The surface covered by this nanobody is a largely hydrophobic patch of strand and helix, with acidic residues around it, on a DUF6894 domain-containing protein from Bradyrhizobium.

Target sequence: MPRYFFDLLEGDILAVDEEGLELSSLRAVQAGAAKSLADMARDAVHSFPPATGQHNMAIEVRDVCGPLMQVKFSFEVERLRA

Starting nanobody: DVQLVESGGGLVQAGGSLGLSCAASGTISRISAMGWYRQAPGKQREMVATSKGEGNTDYADSAKGRFTISRDNAKNTVYLQMNSLKPEDTAVYYCNYEAIRVLKPPKDYWGQGTQVTVSS

Numbering is sequential along each chain and follows no antibody scheme. All structures and effects on binding are a prediction model's plausible guesses, not measurements. The starting nanobody, which meets the target through its CDR1 and CDR3 loops, is the first working design.

The first mutant has proline in place of Val102 and tryptophan in place of Leu103, both in CDR3. The valine rests on target strand residues Phe6 and Ile59, the leucine on target Phe6, Leu21 and Gly32. With these mutations, predicted binding appears diminished. No reliable pose emerges, and neither change can be blamed alone.

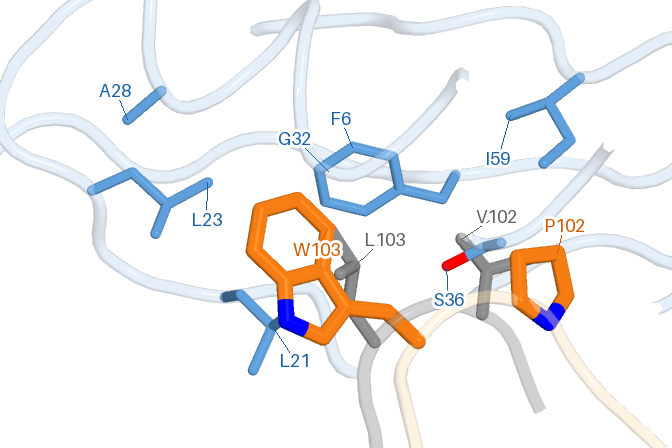
Proline at 102 and tryptophan at 103 near target Phe6, Leu21 and Ile59, with old side chains gray, new ones orange and target residues blue. These views use one predicted model apiece and draw its polar contacts as dashes; the text counts only contacts that most of the models share.

The next mutant puts phenylalanine in place of Leu103, which lies against Gly32 of the target's helix. For this variant, modelled binding probably deteriorates. Its placement is uncertain, but a rigid ring may fit poorly where the branched leucine sits.

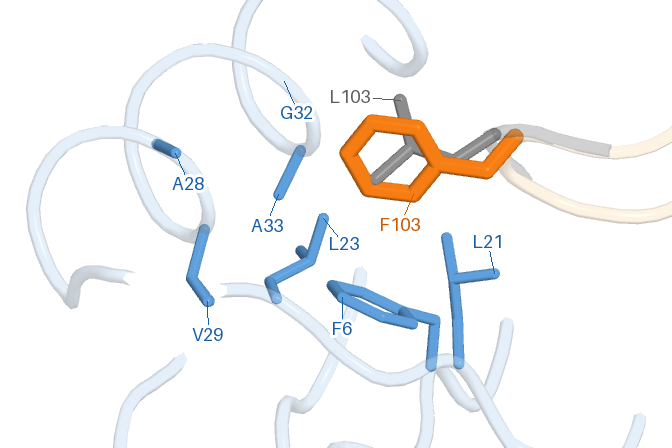
Phenylalanine in place of Leu103, near target Phe6, Leu21 and Gly32.

Tryptophan in place of Val102 enlarges the side chain touching target Phe6 and Ile59. Relative to the working design, it is predicted to weaken the association greatly. No dependable complex results, perhaps because the indole needs more room than this spot offers.

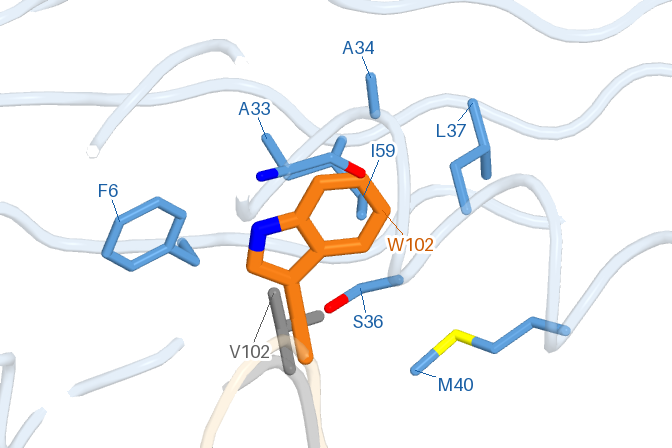
Tryptophan in place of Val102, laid onto the earlier pose near target Phe6, Met40 and Ile59.

Serine in place of Leu103 brings a hydroxyl to the site formed by target Phe6, Leu21 and Gly32. Computed binding under this mutation is impaired. The pose is unresolved; a short, polar side chain presumably cannot replace leucine's hydrophobic packing.

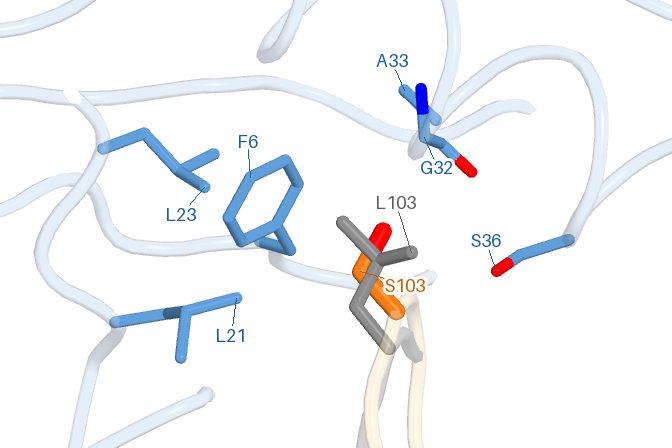
Serine in place of Leu103, near target Phe6, Leu21 and Gly32.

Now consider phenylalanine in place of Arg30 in CDR1, with serine in place of Arg101 in CDR3. Arg30 touches target Leu8 and forms a salt bridge with Glu10, while Arg101 pairs with target Glu19. If both mutations are made, predicted binding is likely to be comparable, and the working design stays. The nanobody shifts and loses these bridges, but Phe30 meets target Ile13 and hydrogen-bonds through its backbone to Glu10. Binder Ser29 also bonds to Glu10, and binder Ile31 reaches target Met40 and Ala44, gains that may offset the losses.

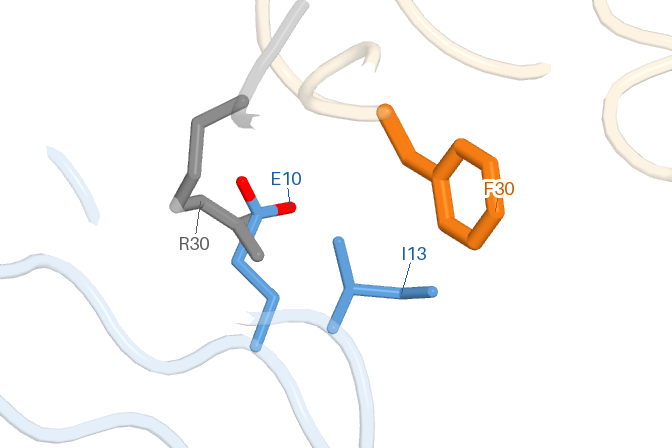
Phenylalanine in place of Arg30 near target Glu10 and Ile13, with the old binder laid onto the new pose.

Leucine in place of Val102 adds a carbon at the contact with target Phe6 and Ile59. In its presence, modelled binding appears reduced. The nanobody cannot be placed reliably, but the result suggests that shape matters here as well as hydrophobicity.

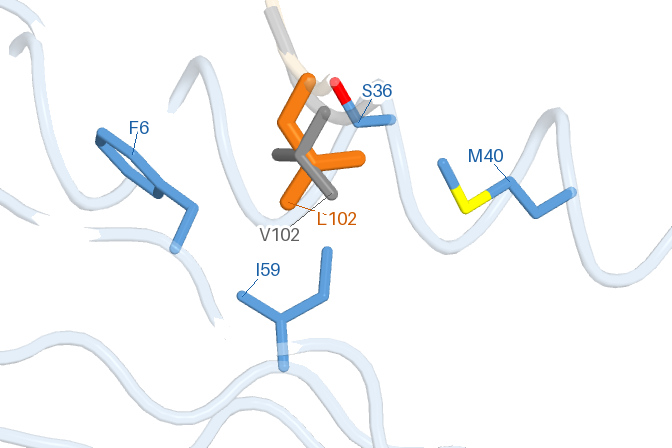
Leucine in place of Val102, near target Phe6 and Ile59.

Proline in place of Lys104 alters a CDR3 residue that pairs with Asp17 and lies against Gly20 in a target loop. For this variant, predicted binding probably deteriorates sharply. No trustworthy pose is found. Proline removes the charge and restricts the backbone, and either could be responsible.

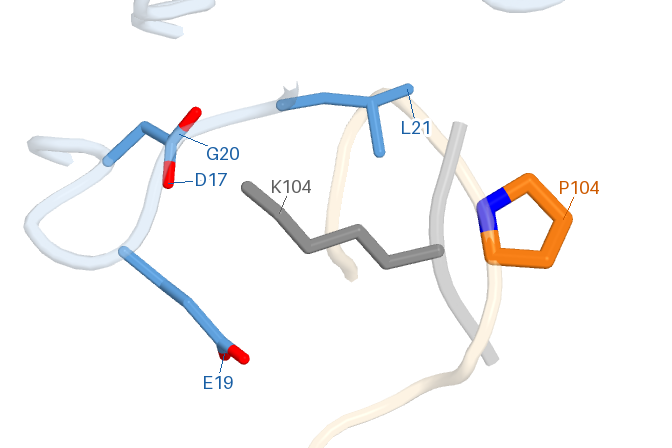
Proline in place of Lys104, near target Asp17, Glu19 and Gly20.

Another mutant has tyrosines in place of Arg30 and Arg101, the partners of target Glu10 and Glu19. Relative to the working design, this weakens the computed association. Tyr30 touches target Phe48 and makes a backbone hydrogen bond to Glu10, while Tyr101 only grazes target Met40. Binder Thr27 leaves target Ile13, although other contacts form. The lost salt bridges are an incomplete explanation, since the earlier double mutant loses them without evident cost.

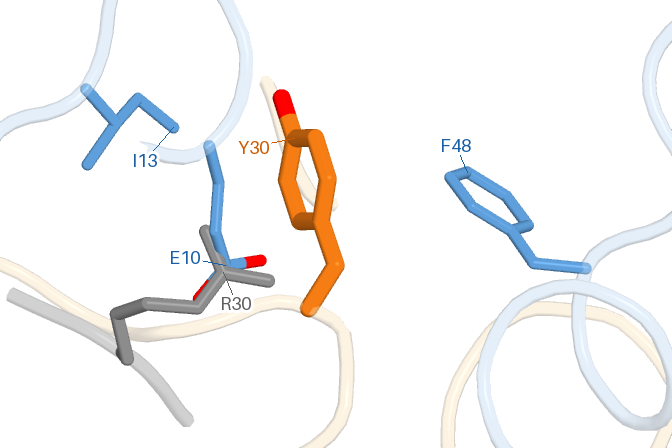
Tyrosine in place of Arg30 near target Glu10, Ile13 and Phe48, with the old binder laid onto the new pose.

Phenylalanine in place of Val102 offers an aromatic ring to valine's target partners, Phe6 and Ile59. Predicted binding under this mutation is severely impaired. There is no credible pose to inspect, but crowding is plausible, as with tryptophan.

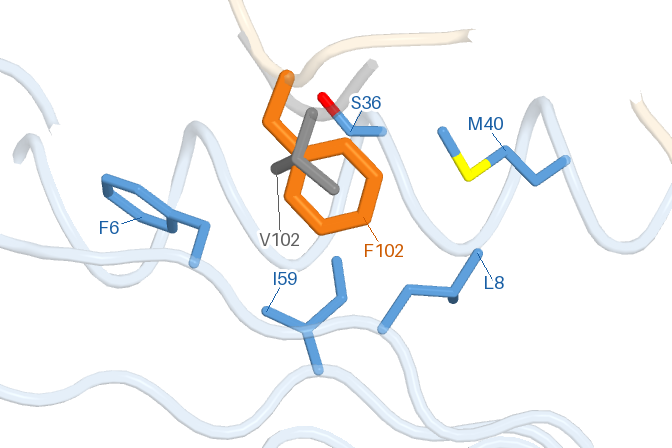
Phenylalanine in place of Val102, near target Phe6, Met40 and Ile59.

Glycine in place of Leu103 removes the side chain that meets target Phe6, Leu21 and Gly32. If this mutation is made, modelled binding is likely to be much poorer. The complex is ill defined; glycine presumably leaves the hydrophobic site empty and may also loosen CDR3.

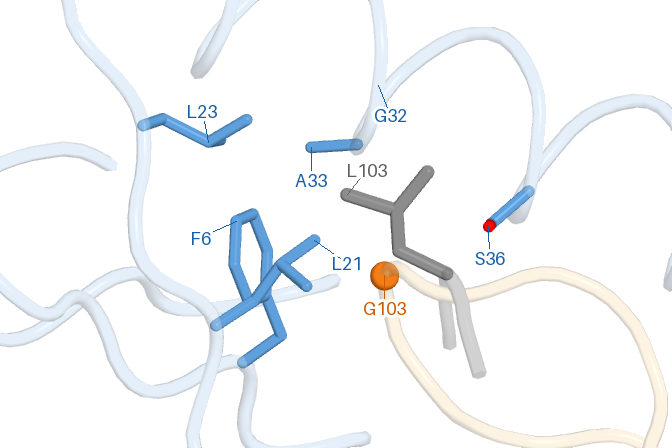
Glycine in place of Leu103, near target Phe6, Leu21 and Gly32.

Valine in place of Leu103 presents a shorter branched side chain to the same target residues. In its presence, predicted binding appears essentially unaffected, and leucine is retained. Valine keeps those contacts and adds a backbone hydrogen bond to target Ser36. Binder Lys104 gains target Glu19 and Leu21, while binder Thr27 and Ile100 lose their packing. A branched aliphatic group seems sufficient at 103.

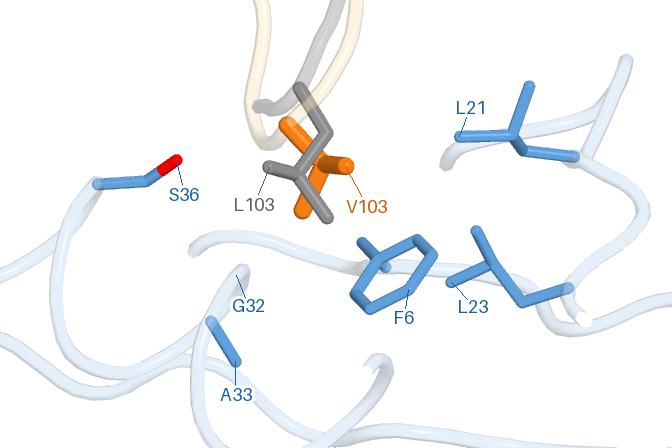
Valine in place of Leu103, near target Phe6, Leu21, Gly32 and Ser36.

In CDR1, arginine in place of Ser29 accompanies tyrosine in place of Arg30. The serine brushes target Leu8, Ile13 and Ala15, and Arg30 engages target Leu8 and Glu10. For this variant, computed binding probably deteriorates. Without a reliable pose, contacts cannot explain why.

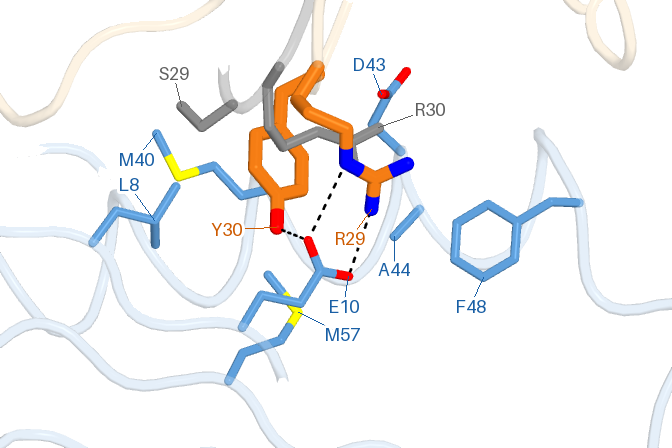
Arginine at 29 and tyrosine at 30, near target Leu8, Glu10 and Asp43.

Leucine in place of Ser29 is next combined with serine in place of Ala33. Ser29 skims target Leu8, Ile13 and Ala15, whereas binder Ala33 has no stable target partner. Relative to the working design, the pair is predicted to strengthen the association greatly, and both mutations are carried forward. Neither new residue touches the target consistently. Instead the nanobody shifts: its Ile28 settles on target Leu8 and Leu9, its Asp1 makes a backbone hydrogen bond to target Glu18, and its Thr27 and Ile100 lose their packing. The effect may be indirect, through the shape of CDR1, and cannot be assigned to either mutation.

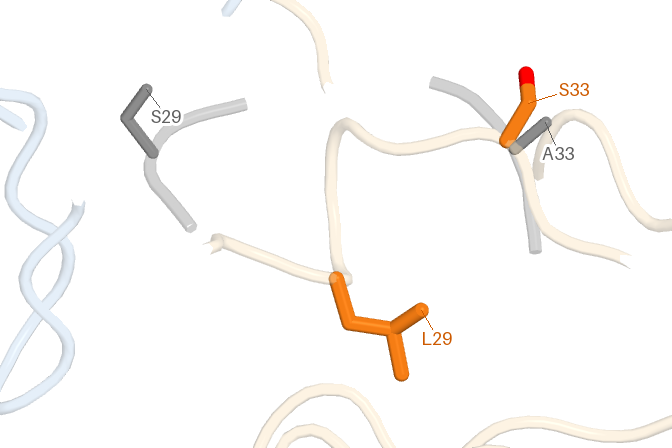
Leucine at 29 and serine at 33, with the old binder laid onto the new pose.

This working design then receives leucine in place of Ile28, which touches target Leu8, Leu9 and Glu10, and phenylalanine in place of Leu103, which touches target Phe6, Leu21 and Gly32. Modelled binding under these mutations is impaired. Leu28 trades target Leu9 for Ile13 and Ala15, Phe103 adds target Leu23, and binder Lys104 switches from target Asp17 to Glu19. The ring is a reasonable suspect, given its earlier result alone.

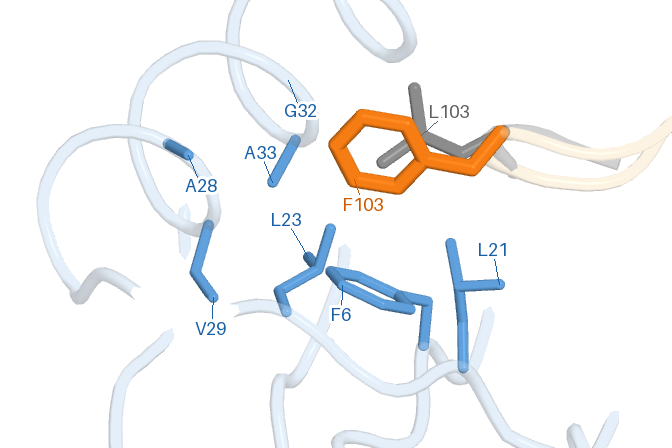
Phenylalanine in place of Leu103, near target Phe6, Leu21 and Leu23.

Lysine in place of Ile100 puts a charge at a CDR3 position that now only grazes target Leu8 and Met40. If this mutation is made, predicted binding is likely to be better, and it joins the working design. Lys100 forms a salt bridge with Asp43 on the target's helix, plausibly putting an underused position to work. CDR1 also readjusts: Leu29 settles on target Leu8 and Ala15 and binder Thr27 on Ala15, while binder Asp1 and Ile28 give up their recent gains.

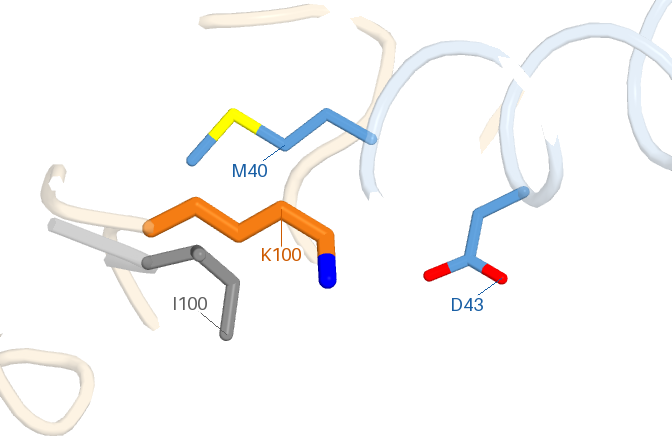
Lysine in place of Ile100, near target Met40 and Asp43.

Alanine in place of Gly55, a CDR2 residue with no lasting target contact, comes with methionine in place of Val102, which rests on target Phe6 and Ile59. In their presence, computed binding appears diminished. Yet Ala55 reaches target Phe48, and Met102 adds target Ser36 and Met40. The broader contact does not explain the decline, although the result agrees with other enlargements at 102.

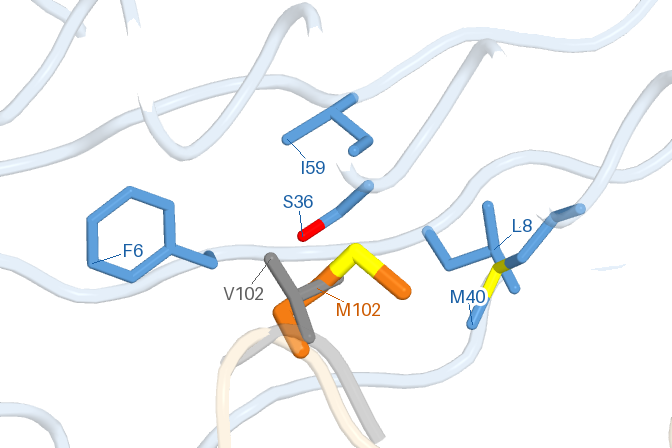
Methionine in place of Val102, near target Phe6, Ser36, Met40 and Ile59.

Phenylalanine in place of Leu29 and tryptophan in place of Leu103 alter the contacts with target Leu8 and Ala15 and with target Phe6, Leu21 and Gly32, respectively. For this variant, predicted binding probably deteriorates markedly. Trp103 extends to target Leu23, Ala28 and Val29, but Phe29 scarcely reaches target Glu10, and binder Arg30 and Ile31 lose their backbone hydrogen bonds to that glutamate. Either ring may disturb how the loops sit.

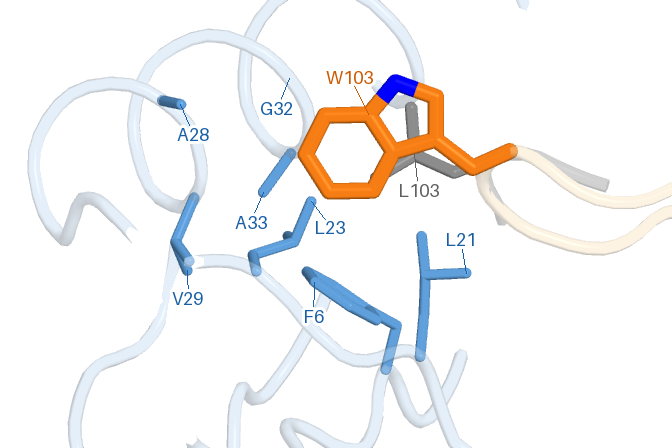
Tryptophan in place of Leu103, near target Phe6, Leu23, Ala28 and Val29.

Glycine in place of Leu29 removes the side chain lying on target Leu8 and Ala15. Relative to the working design, this greatly weakens the modelled association. Gly29 hardly meets Ala15, and the same backbone bonds to target Glu10 vanish, although binder Arg30 regains its salt bridge there. Leucine probably both packs against the strands and holds CDR1 in position.

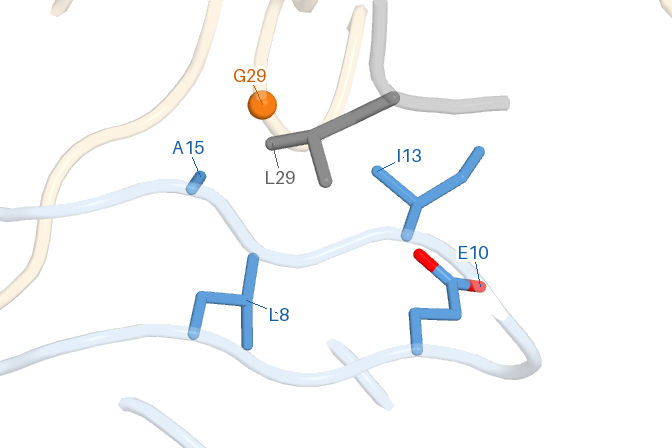
Glycine in place of Leu29, near target Leu8, Glu10 and Ala15.

The best design overall has leucine in place of Ser29, serine in place of Ala33 and lysine in place of Ile100. It is predicted to bind far better than the start, with a confidently modelled interface.

Final sequence: DVQLVESGGGLVQAGGSLGLSCAASGTILRISSMGWYRQAPGKQREMVATSKGEGNTDYADSAKGRFTISRDNAKNTVYLQMNSLKPEDTAVYYCNYEAKRVLKPPKDYWGQGTQVTVSS

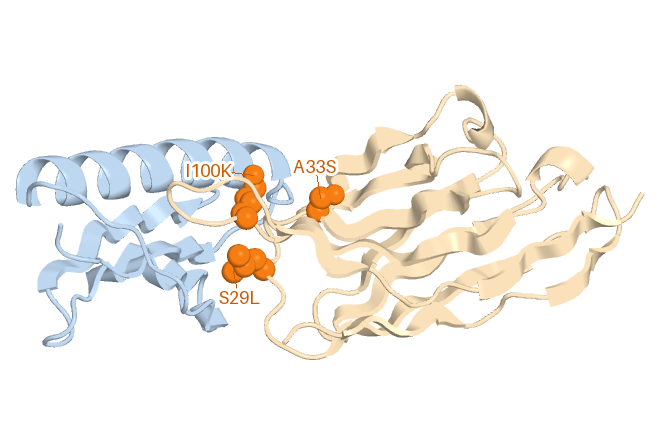
The final complex, with the target pale blue, the binder pale orange and the mutated side chains as orange spheres.

Against this target, the predictions favor compact aliphatic side chains in the binder: valine at 102 on target Phe6 and Ile59, leucine or valine at 103 on target Phe6, Leu21 and Gly32, and leucine at 29, introduced with serine at 33, on target Leu8 and Ala15. Around them, they favor positive charges facing acidic residues, with Lys100 at target Asp43 and Lys104, alongside Arg101, at target Glu19. The favored pose also has backbone hydrogen bonds from binder Arg30 and Ile31 to target Glu10 and from binder Glu54 to target Ser47, with Ile31 covering target Met40 and Ala44. The predictions argue against larger residues at 102, aromatic rings, serine or glycine at 103, proline at 104 and glycine at 29. A close fit appears to count for more than touching additional target residues.